# A nanobody interface with an ABM domain-containing protein

## The starting design

The starting design was a nanobody (VHH) that sat against its target, an ABM domain-containing protein, using all three CDR loops. The structures and the changes in binding described here were computed from modelled interfaces, not measured.

Target sequence: MDGREDMSKGAFVVIAEFRVKPDAMDAFLDAARDDARHSVQDEPGCQQFDVVRPETGNNVVFYEVYDDRQAFDDHLKTPHLDRFREAFPALIEEELPVRFLNRQWL

Starting nanobody: EVQLVESGGGLVQPGGSLTLSCAASGSTFIFNLMAWYRQAPGKKRELVAGITAGGRTKYMDSVKGRFTISRDNAKNSVYLQMNSLRAEDTAVYYCTASVGLSYKNPESAYWGQGTLVTVSS

Predicted structure:
Amino acid sequence: MDGREDMSKGAFVVIAEFRVKPDAMDAFLDAARDDARHSVQDEPGCQQFDVVRPETGNNVVFYEVYDDRQAFDDHLKTPHLDRFREAFPALIEEELPVRFLNRQWL
Amino acid sequence: EVQLVESGGGLVQPGGSLTLSCAASGSTFIFNLMAWYRQAPGKKRELVAGITAGGRTKYMDSVKGRFTISRDNAKNSVYLQMNSLRAEDTAVYYCTASVGLSYKNPESAYWGQGTLVTVSS
Repeated sequence: MDGREDMSKGAFVVIAEFRVKPDAMDAFLDAARDDARHSVQDEPGCQQFDVVRPETGNNVVFYEVYDDRQAFDDHLKTPHLDRFREAFPALIEEELPVRFLNRQWL
Repeated sequence: EVQLVESGGGLVQPGGSLTLSCAASGSTFIFNLMAWYRQAPGKKRELVAGITAGGRTKYMDSVKGRFTISRDNAKNSVYLQMNSLRAEDTAVYYCTASVGLSYKNPESAYWGQGTLVTVSS
């Protein structure tokens, strides 16, 4: 009923970060947008999927918020993540370690 | 603590078959990628086959059609069916499990201890 309050509790946060090849940023952001849009649109358990960049450099950061660990496990099995997995390795120089976090409050 | 336990290695004649198995324990979640790597003496470690949580597979060219990777997400297990084995398949085979999205960061994966496969007459 009150989705605002439900969205604040039990959130499971994932941070993924990539160092993108200088000439590949547009292609990388296109692939990332596809993953982000479908995650929010098609996954009931995905609350938020932001694709952000530092003010300088060629890194891209995904800030992902899921209802719980199970919702993230469900994300791992989606066709849109499979499309991103196929697209992005040729576009990056490095994938940084994925971080898993528990949101404490908004 | 996540631990990977491999089994199924051994000595086999050329043309023979083996099934490698690997179970991840100590985790209540599934891994994005599970894979098998191999390393022959004096050679670089190489990706043999990988499988995503959604079941999408990848194989090195020399094993396509002979090896089949599969996984059981409920058991956090991965398998490698190896058919038509050749002498050049002789290596230590390593199971891996990763929370990362690509095969570019193998040092961030969990690794098993390795199981030796020897193909010899």

Residues are numbered sequentially along each chain, not by an antibody scheme. CDR1 and CDR2 lay along the target's helices, with Phe29 against target Arg69, Ile30 against target Asp73 and Lys77, and Asn32 and Ala53 against target Leu76. CDR3 spanned helix and strand: Val99 met target Phe100, while Leu101 and Ser102 touched target Phe88 and made backbone hydrogen bonds to target Glu95.

Each step made one replacement in the nanobody and was compared with the reference, the best design up to that point.

## CDR1 and CDR2 along the helices

Step 1, Phe29Leu in CDR1, left the predicted stability of the complex about the same. Leucine kept the contact that phenylalanine had made with target Arg69 and also reached target Phe100, suggesting that the aromatic ring was dispensable. The starting design remained the reference.

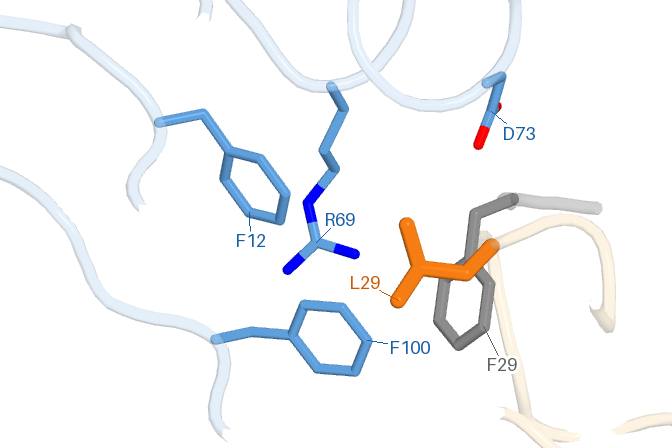
Phe29Leu, with the old side chain in gray, the new one in orange, and target Phe12, Arg69, Asp73 and Phe100 in blue. The close-ups each come from a single predicted structure, whose polar contacts are dashed; the text follows the consensus of the predictions, so the two can differ.

Step 2, Arg56Ser in CDR2, was predicted to stabilize the complex. Arginine's salt bridge with target Glu86 gave way to a hydrogen bond from serine to target Asp82. Nanobody Leu101 also shifted its packing from target Phe18 and Leu81 to Glu95. A short polar group may have been cheaper to hold in place than a long, flexible arginine. Ser56 was carried forward.

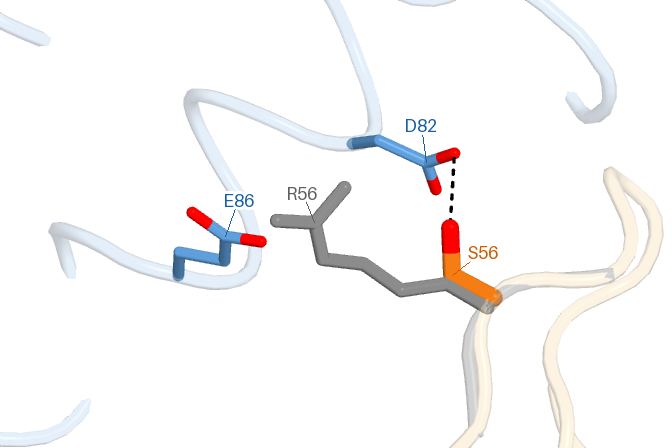
Arg56Ser beside target Asp82 and Glu86.

In step 3, Ala53Gln in CDR2 made the nanobody much less likely to bind, by the model. Alanine's methyl group had rested on target Leu76, whereas the variant could not be placed reliably. The longer, polar glutamine probably lacked room against the helix, and Ala53 stayed.

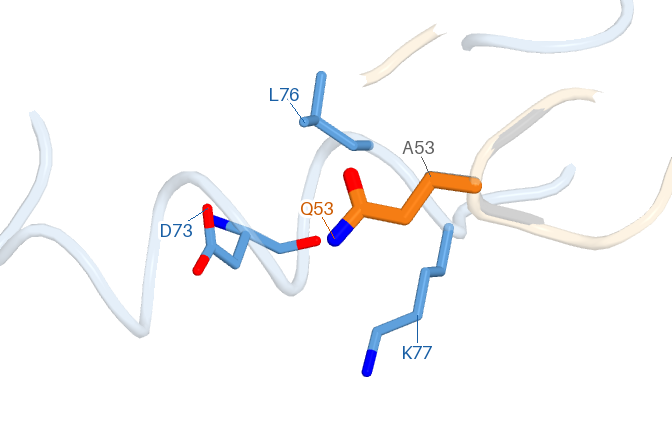
Ala53Gln laid onto the earlier design's pose, with target Asp73, Leu76 and Lys77.

Step 4, Ile30Arg in CDR1, was predicted to destabilize the complex severely. Arginine kept isoleucine's packing against target Asp73 and added a salt bridge to it, but also brought a positive charge close to target Lys77. Contacts of nanobody Phe29 and Leu101 shifted too. Repulsion and the loss of a compact hydrophobic side chain may have outweighed the new ion pair. The replacement was dropped.

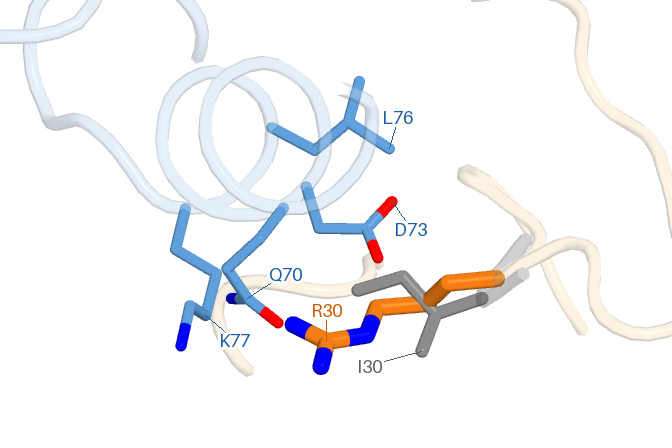
Ile30Arg among target Gln70, Asp73, Leu76 and Lys77.

## CDR3 between helix and strand

Step 5 introduced Ser102Arg, and the model rated binding far less likely. Serine had touched target Phe88 and hydrogen-bonded to target Glu95 through both backbone and side chain. With arginine, no dependable arrangement emerged, plausibly because its bulk kept the loop from approaching the strand. The reference kept Ser102.

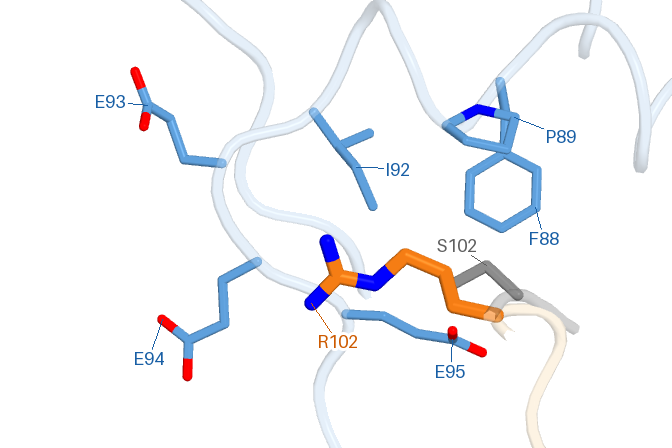
Ser102Arg with target Phe88, Pro89 and Ile92 through Glu95.

## CDR2 against target Leu76

Step 6, Ala53Ile, was predicted to destabilize the complex greatly. Alanine had fitted against target Leu76, but the isoleucine variant had no trustworthy placement. Since isoleucine is ordinarily a good partner for leucine, its size and branching were the likelier problem, and it was not kept.

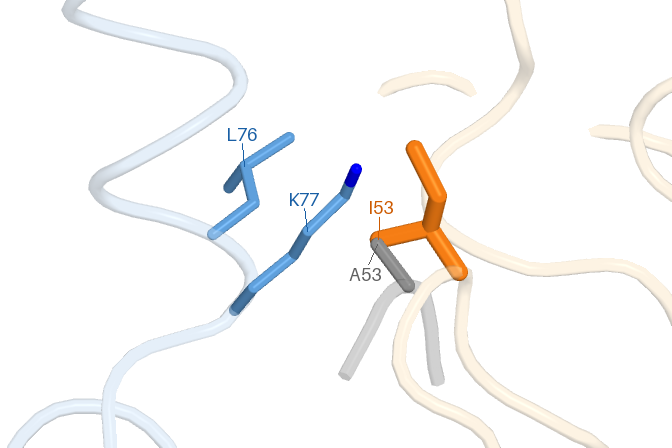
Ala53Ile next to target Leu76 and Lys77.

With Ala53Tyr in step 7, the nanobody was again far less likely to bind, by the model. The variant's position on the target was too uncertain to assign contacts. A large ring presumably could not occupy the space where a methyl group had met target Leu76, so alanine remained.

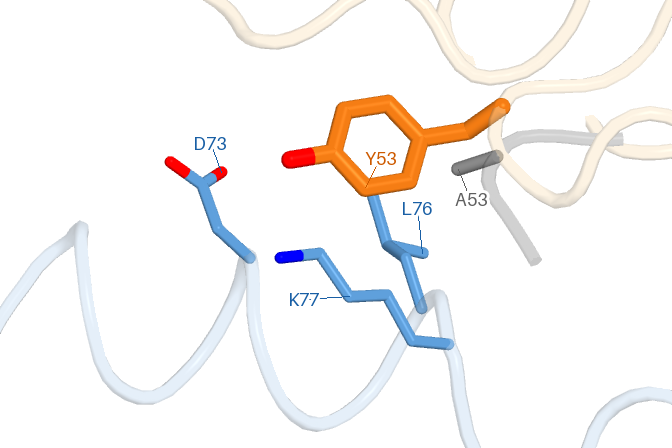
Ala53Tyr near target Asp73, Leu76 and Lys77.

Step 8, Ala53Ser, was predicted to destabilize the complex, though less than the larger replacements. Serine exchanged alanine's packing for hydrogen bonds to the backbone of target Leu76 and to target Arg85, while nanobody Leu101 traded packing against target Glu95 for Phe18. The new bonds may not have repaid the cost of taking a hydroxyl out of water. Ala53 was retained, and the series suggested a site suited to something both small and nonpolar.

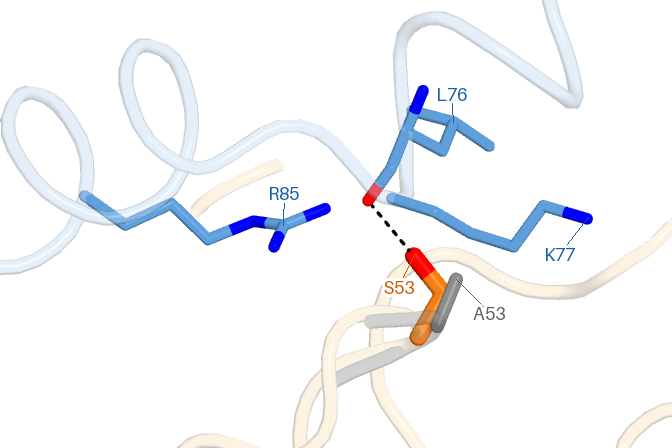
Ala53Ser with target Leu76, Lys77 and Arg85.

## Polar contacts at target Asp82 and Arg85

In step 9, Asn32Thr in CDR1 left the nanobody about as likely to bind, by the model. Threonine still lay against target Leu76 but lacked asparagine's hydrogen bond to target Arg85. Nanobody Leu33 now touched that arginine, and Leu101 moved its packing from target Glu95 to Phe18 and Leu81. The lost bond was apparently either minor or compensated. The reference did not change.

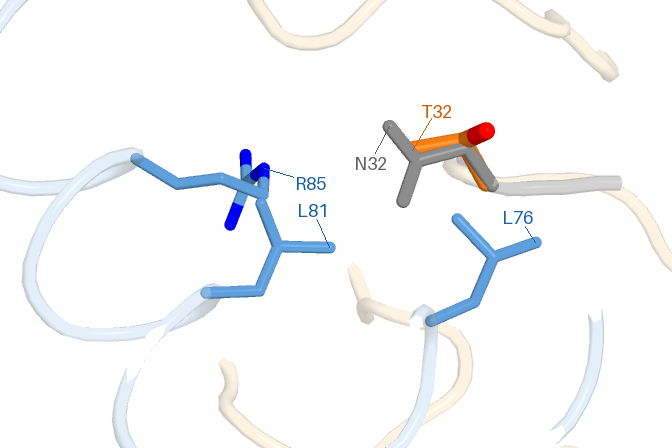
Asn32Thr alongside target Leu76, Leu81 and Arg85.

Step 10, Ser56Asn, was predicted neither to stabilize nor to destabilize the complex appreciably. Asparagine leaned on target Asp82, where serine had made a hydrogen bond. This hinted that the earlier gain at position 56 owed more to removing arginine than to that particular bond. Ser56 stayed.

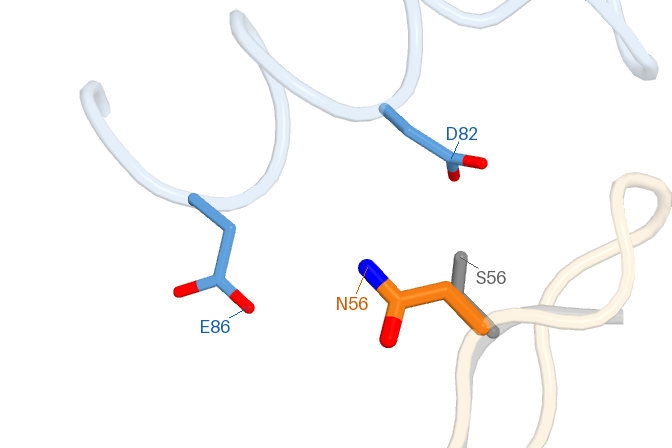
Ser56Asn beside target Asp82 and Glu86.

## The hydrophobic surface under CDR3 and CDR1

Step 11, Leu101Gly in CDR3, made binding much less likely, by the model. Leucine had nestled against target Phe84, Phe88 and Glu95, with a backbone hydrogen bond to the last of these. The glycine variant found no convincing position. Removing the side chain probably cost both hydrophobic burial and loop rigidity, and Leu101 was retained.

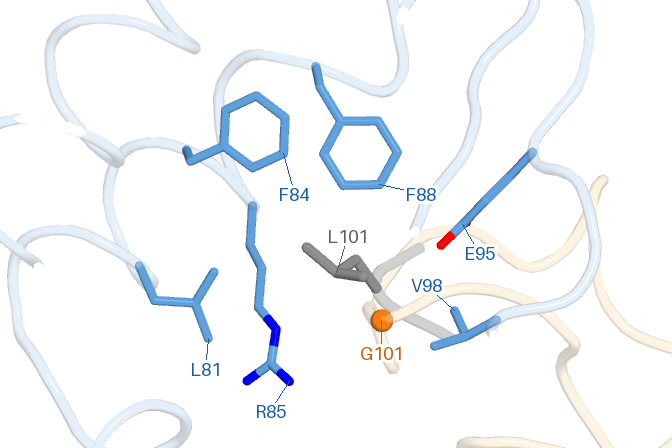
Leu101Gly among target Leu81, Phe84, Arg85, Phe88, Glu95 and Val98.

In step 12, Asn32Trp was predicted to destabilize the complex. Tryptophan kept the contact with target Leu76 but lost the hydrogen bond to target Arg85, and nanobody Lys104 came away from target Ile92. Threonine had lost the same bond without penalty, so the ring's bulk was the more plausible cause. The variant was set aside.

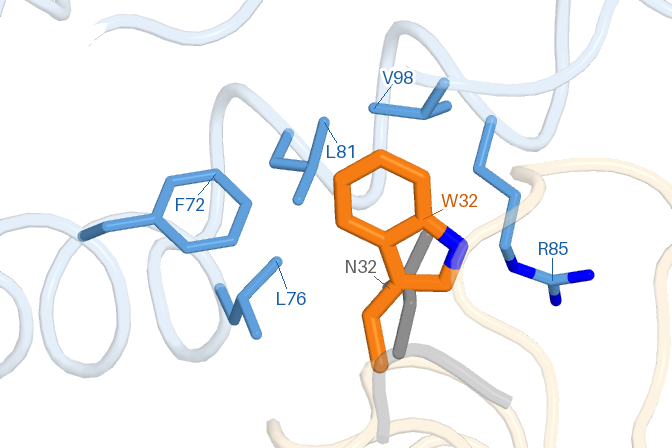
Asn32Trp with target Phe72, Leu76, Leu81, Arg85 and Val98.

Step 13, Asn32Lys, left the nanobody far less likely to bind, by the model. Asparagine had contacted target Leu76 and Arg85, but the lysine variant gave no reliable structure to compare. A positive charge so near that arginine and a nonpolar surface was probably unfavorable. The reference kept Asn32.

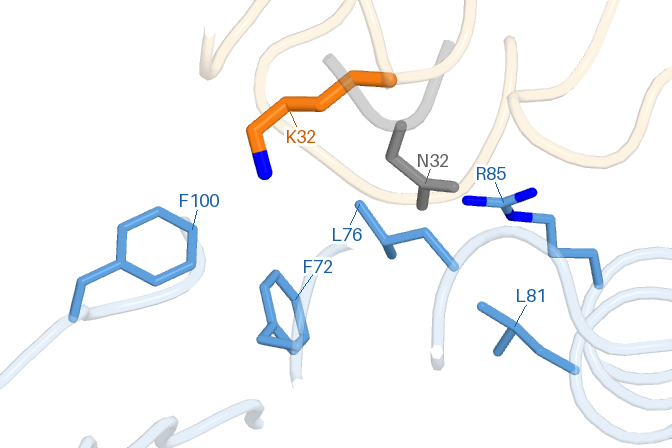
Asn32Lys with target Phe72, Leu76, Leu81, Arg85 and Phe100.

## CDR3 along the strand, and the fringe of CDR1

Step 14, Gly100Thr in CDR3, was predicted to stabilize the complex. Glycine had only grazed target Glu95 and Val98, whereas threonine packed against Glu95. Neighboring nanobody Leu101 gave up its own packing there and reached target Leu81. The branched side chain may have filled spare room and stiffened the loop. Thr100 joined Ser56 in the reference.

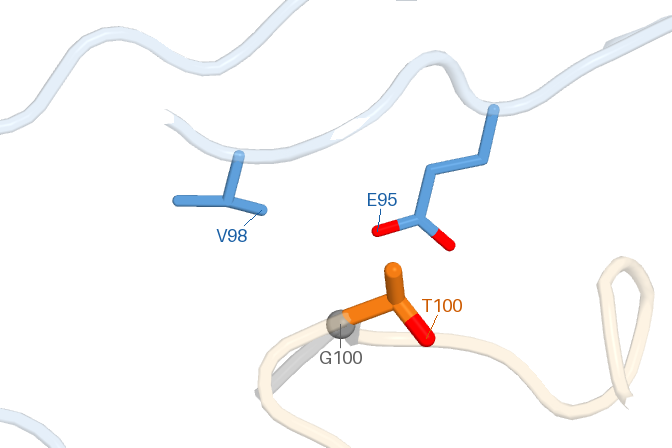
Gly100Thr near target Glu95 and Val98.

In step 15, Phe31Leu in CDR1 made binding less likely, by the model. Phenylalanine had made only glancing contact with target Leu76, and leucine made no consistent contact at all. So small a difference did not explain the result, although the ring may have supported the loop's shape. Phe31 was kept.

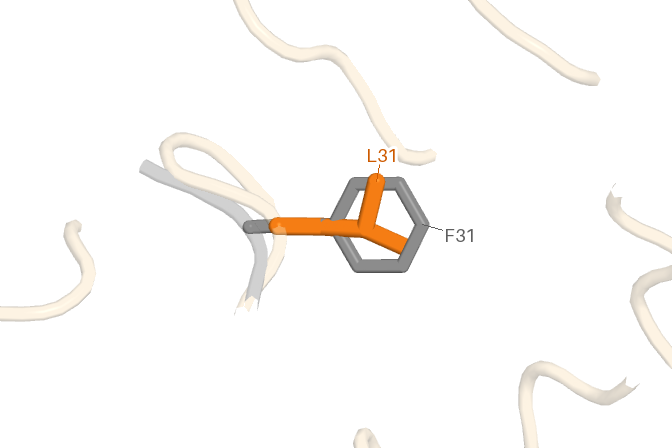
Phe31Leu, with no target residue close enough to be drawn.

Step 16, Ser102Ala in CDR3, was predicted to destabilize the complex. Alanine preserved the contact with target Phe88 and the backbone hydrogen bond to target Glu95, and also touched target Pro89, but serine's side-chain bond to Glu95 was gone. Elsewhere, nanobody Ile30 lost contact with target Lys77, and Thr52 lost a hydrogen bond to target Arg85. The hydroxyl probably helped seat the nanobody, and Ser102 stayed.

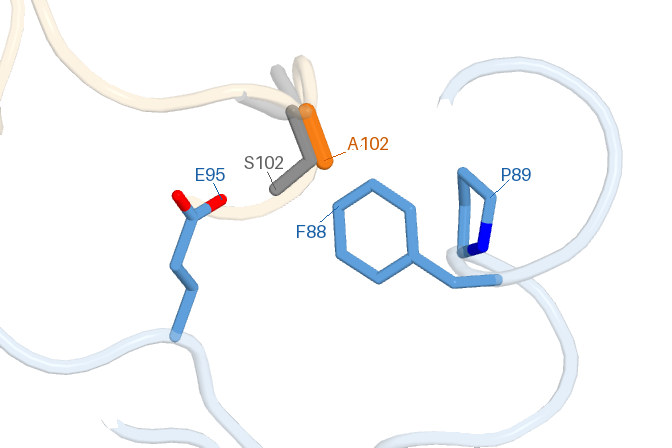
Ser102Ala beside target Phe88, Pro89 and Glu95.

Step 17 brought Asn105Arg into CDR3, and the nanobody became more likely to bind, by the model. Arginine kept asparagine's hydrogen bond to the backbone of target Glu95, added a salt bridge with target Glu94, and lay along target Glu95 and Pro97. Its reach and charge seemed to suit this acidic strand, even though nanobody Thr100 and Leu101 lost packing against target Glu95 and Leu81, respectively. Arg105 was carried forward.

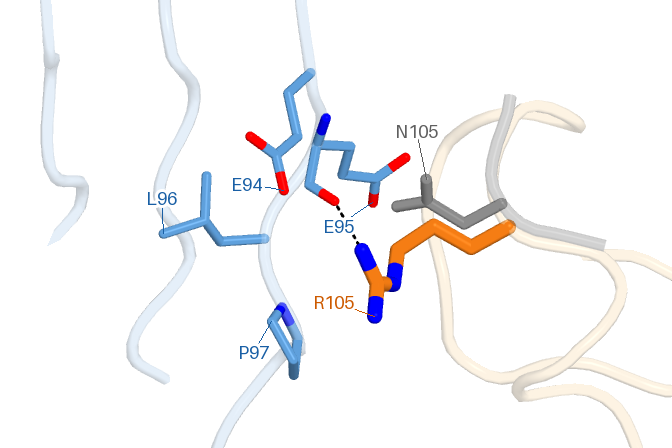
Asn105Arg with target Glu94, Glu95, Leu96 and Pro97.

## CDR2 beside target Asp82 and Arg85

Step 18, Thr52Ser, was predicted to stabilize the complex. Both residues hydrogen-bonded to target Asp82 and Arg85 and rested against that arginine, while nanobody Ser56 lost its hydrogen bond to Asp82 in the variant. The contacts did not account for the gain; removing a methyl group may have eased the local fit. Ser52 entered the reference.

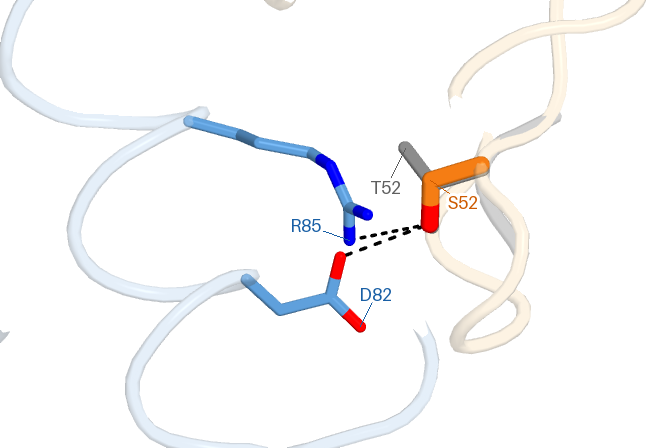
Thr52Ser next to target Asp82 and Arg85.

## The whole interface

The best design combined Thr52Ser, Arg56Ser, Gly100Thr and Asn105Arg. By the model, it was far more likely to bind than the starting nanobody, and its interface was predicted with confidence. In that structure, nanobody Ser56 lay against target Asp82, and Thr100 again touched target Glu95.

Final nanobody: EVQLVESGGGLVQPGGSLTLSCAASGSTFIFNLMAWYRQAPGKKRELVAGISAGGSTKYMDSVKGRFTISRDNAKNSVYLQMNSLRAEDTAVYYCTASVTLSYKRPESAYWGQGTLVTVSS

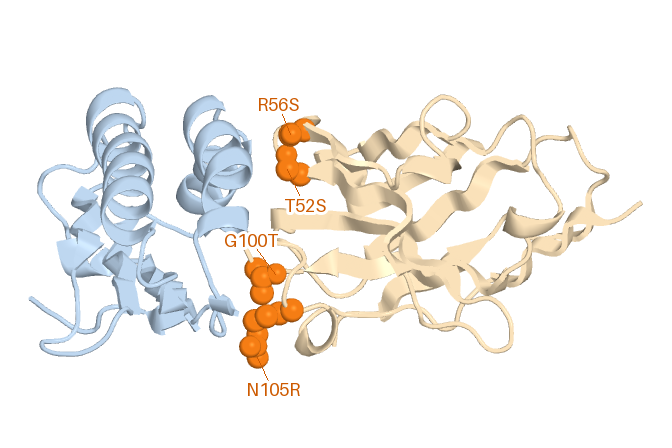
The whole final complex, with the target in pale blue, the nanobody in pale orange and the side chains that differ from the start as orange spheres.

## What this target wants from a binder

In CDR3, the predictions favored a hydrophobic anchor with polar contacts beside it: Leu101 against target Phe84 and Phe88, and a small hydroxyl-bearing Ser102 bonded to target Glu95. They preferred threonine to glycine at position 100, and a long, positive side chain at 105, within reach of target Glu94.

Along the helices, they favored compact residues on the nanobody: serine at 52 facing target Asp82 and Arg85, alanine at 53 against target Leu76, serine or asparagine at 56, and asparagine or threonine at 32. Ile30 and Phe31 were each preferred to the one alternative tried, while position 29 accepted phenylalanine or leucine.

The predictions argued against anything larger or more polar than alanine at 53, tryptophan or lysine at 32, glycine at 101, and arginine or alanine at 102. They also gave no reason to pursue a salt bridge without regard to its surroundings: arginine formed one at each of positions 30, 56 and 105, but was favored only at 105, beside the target's acidic strand.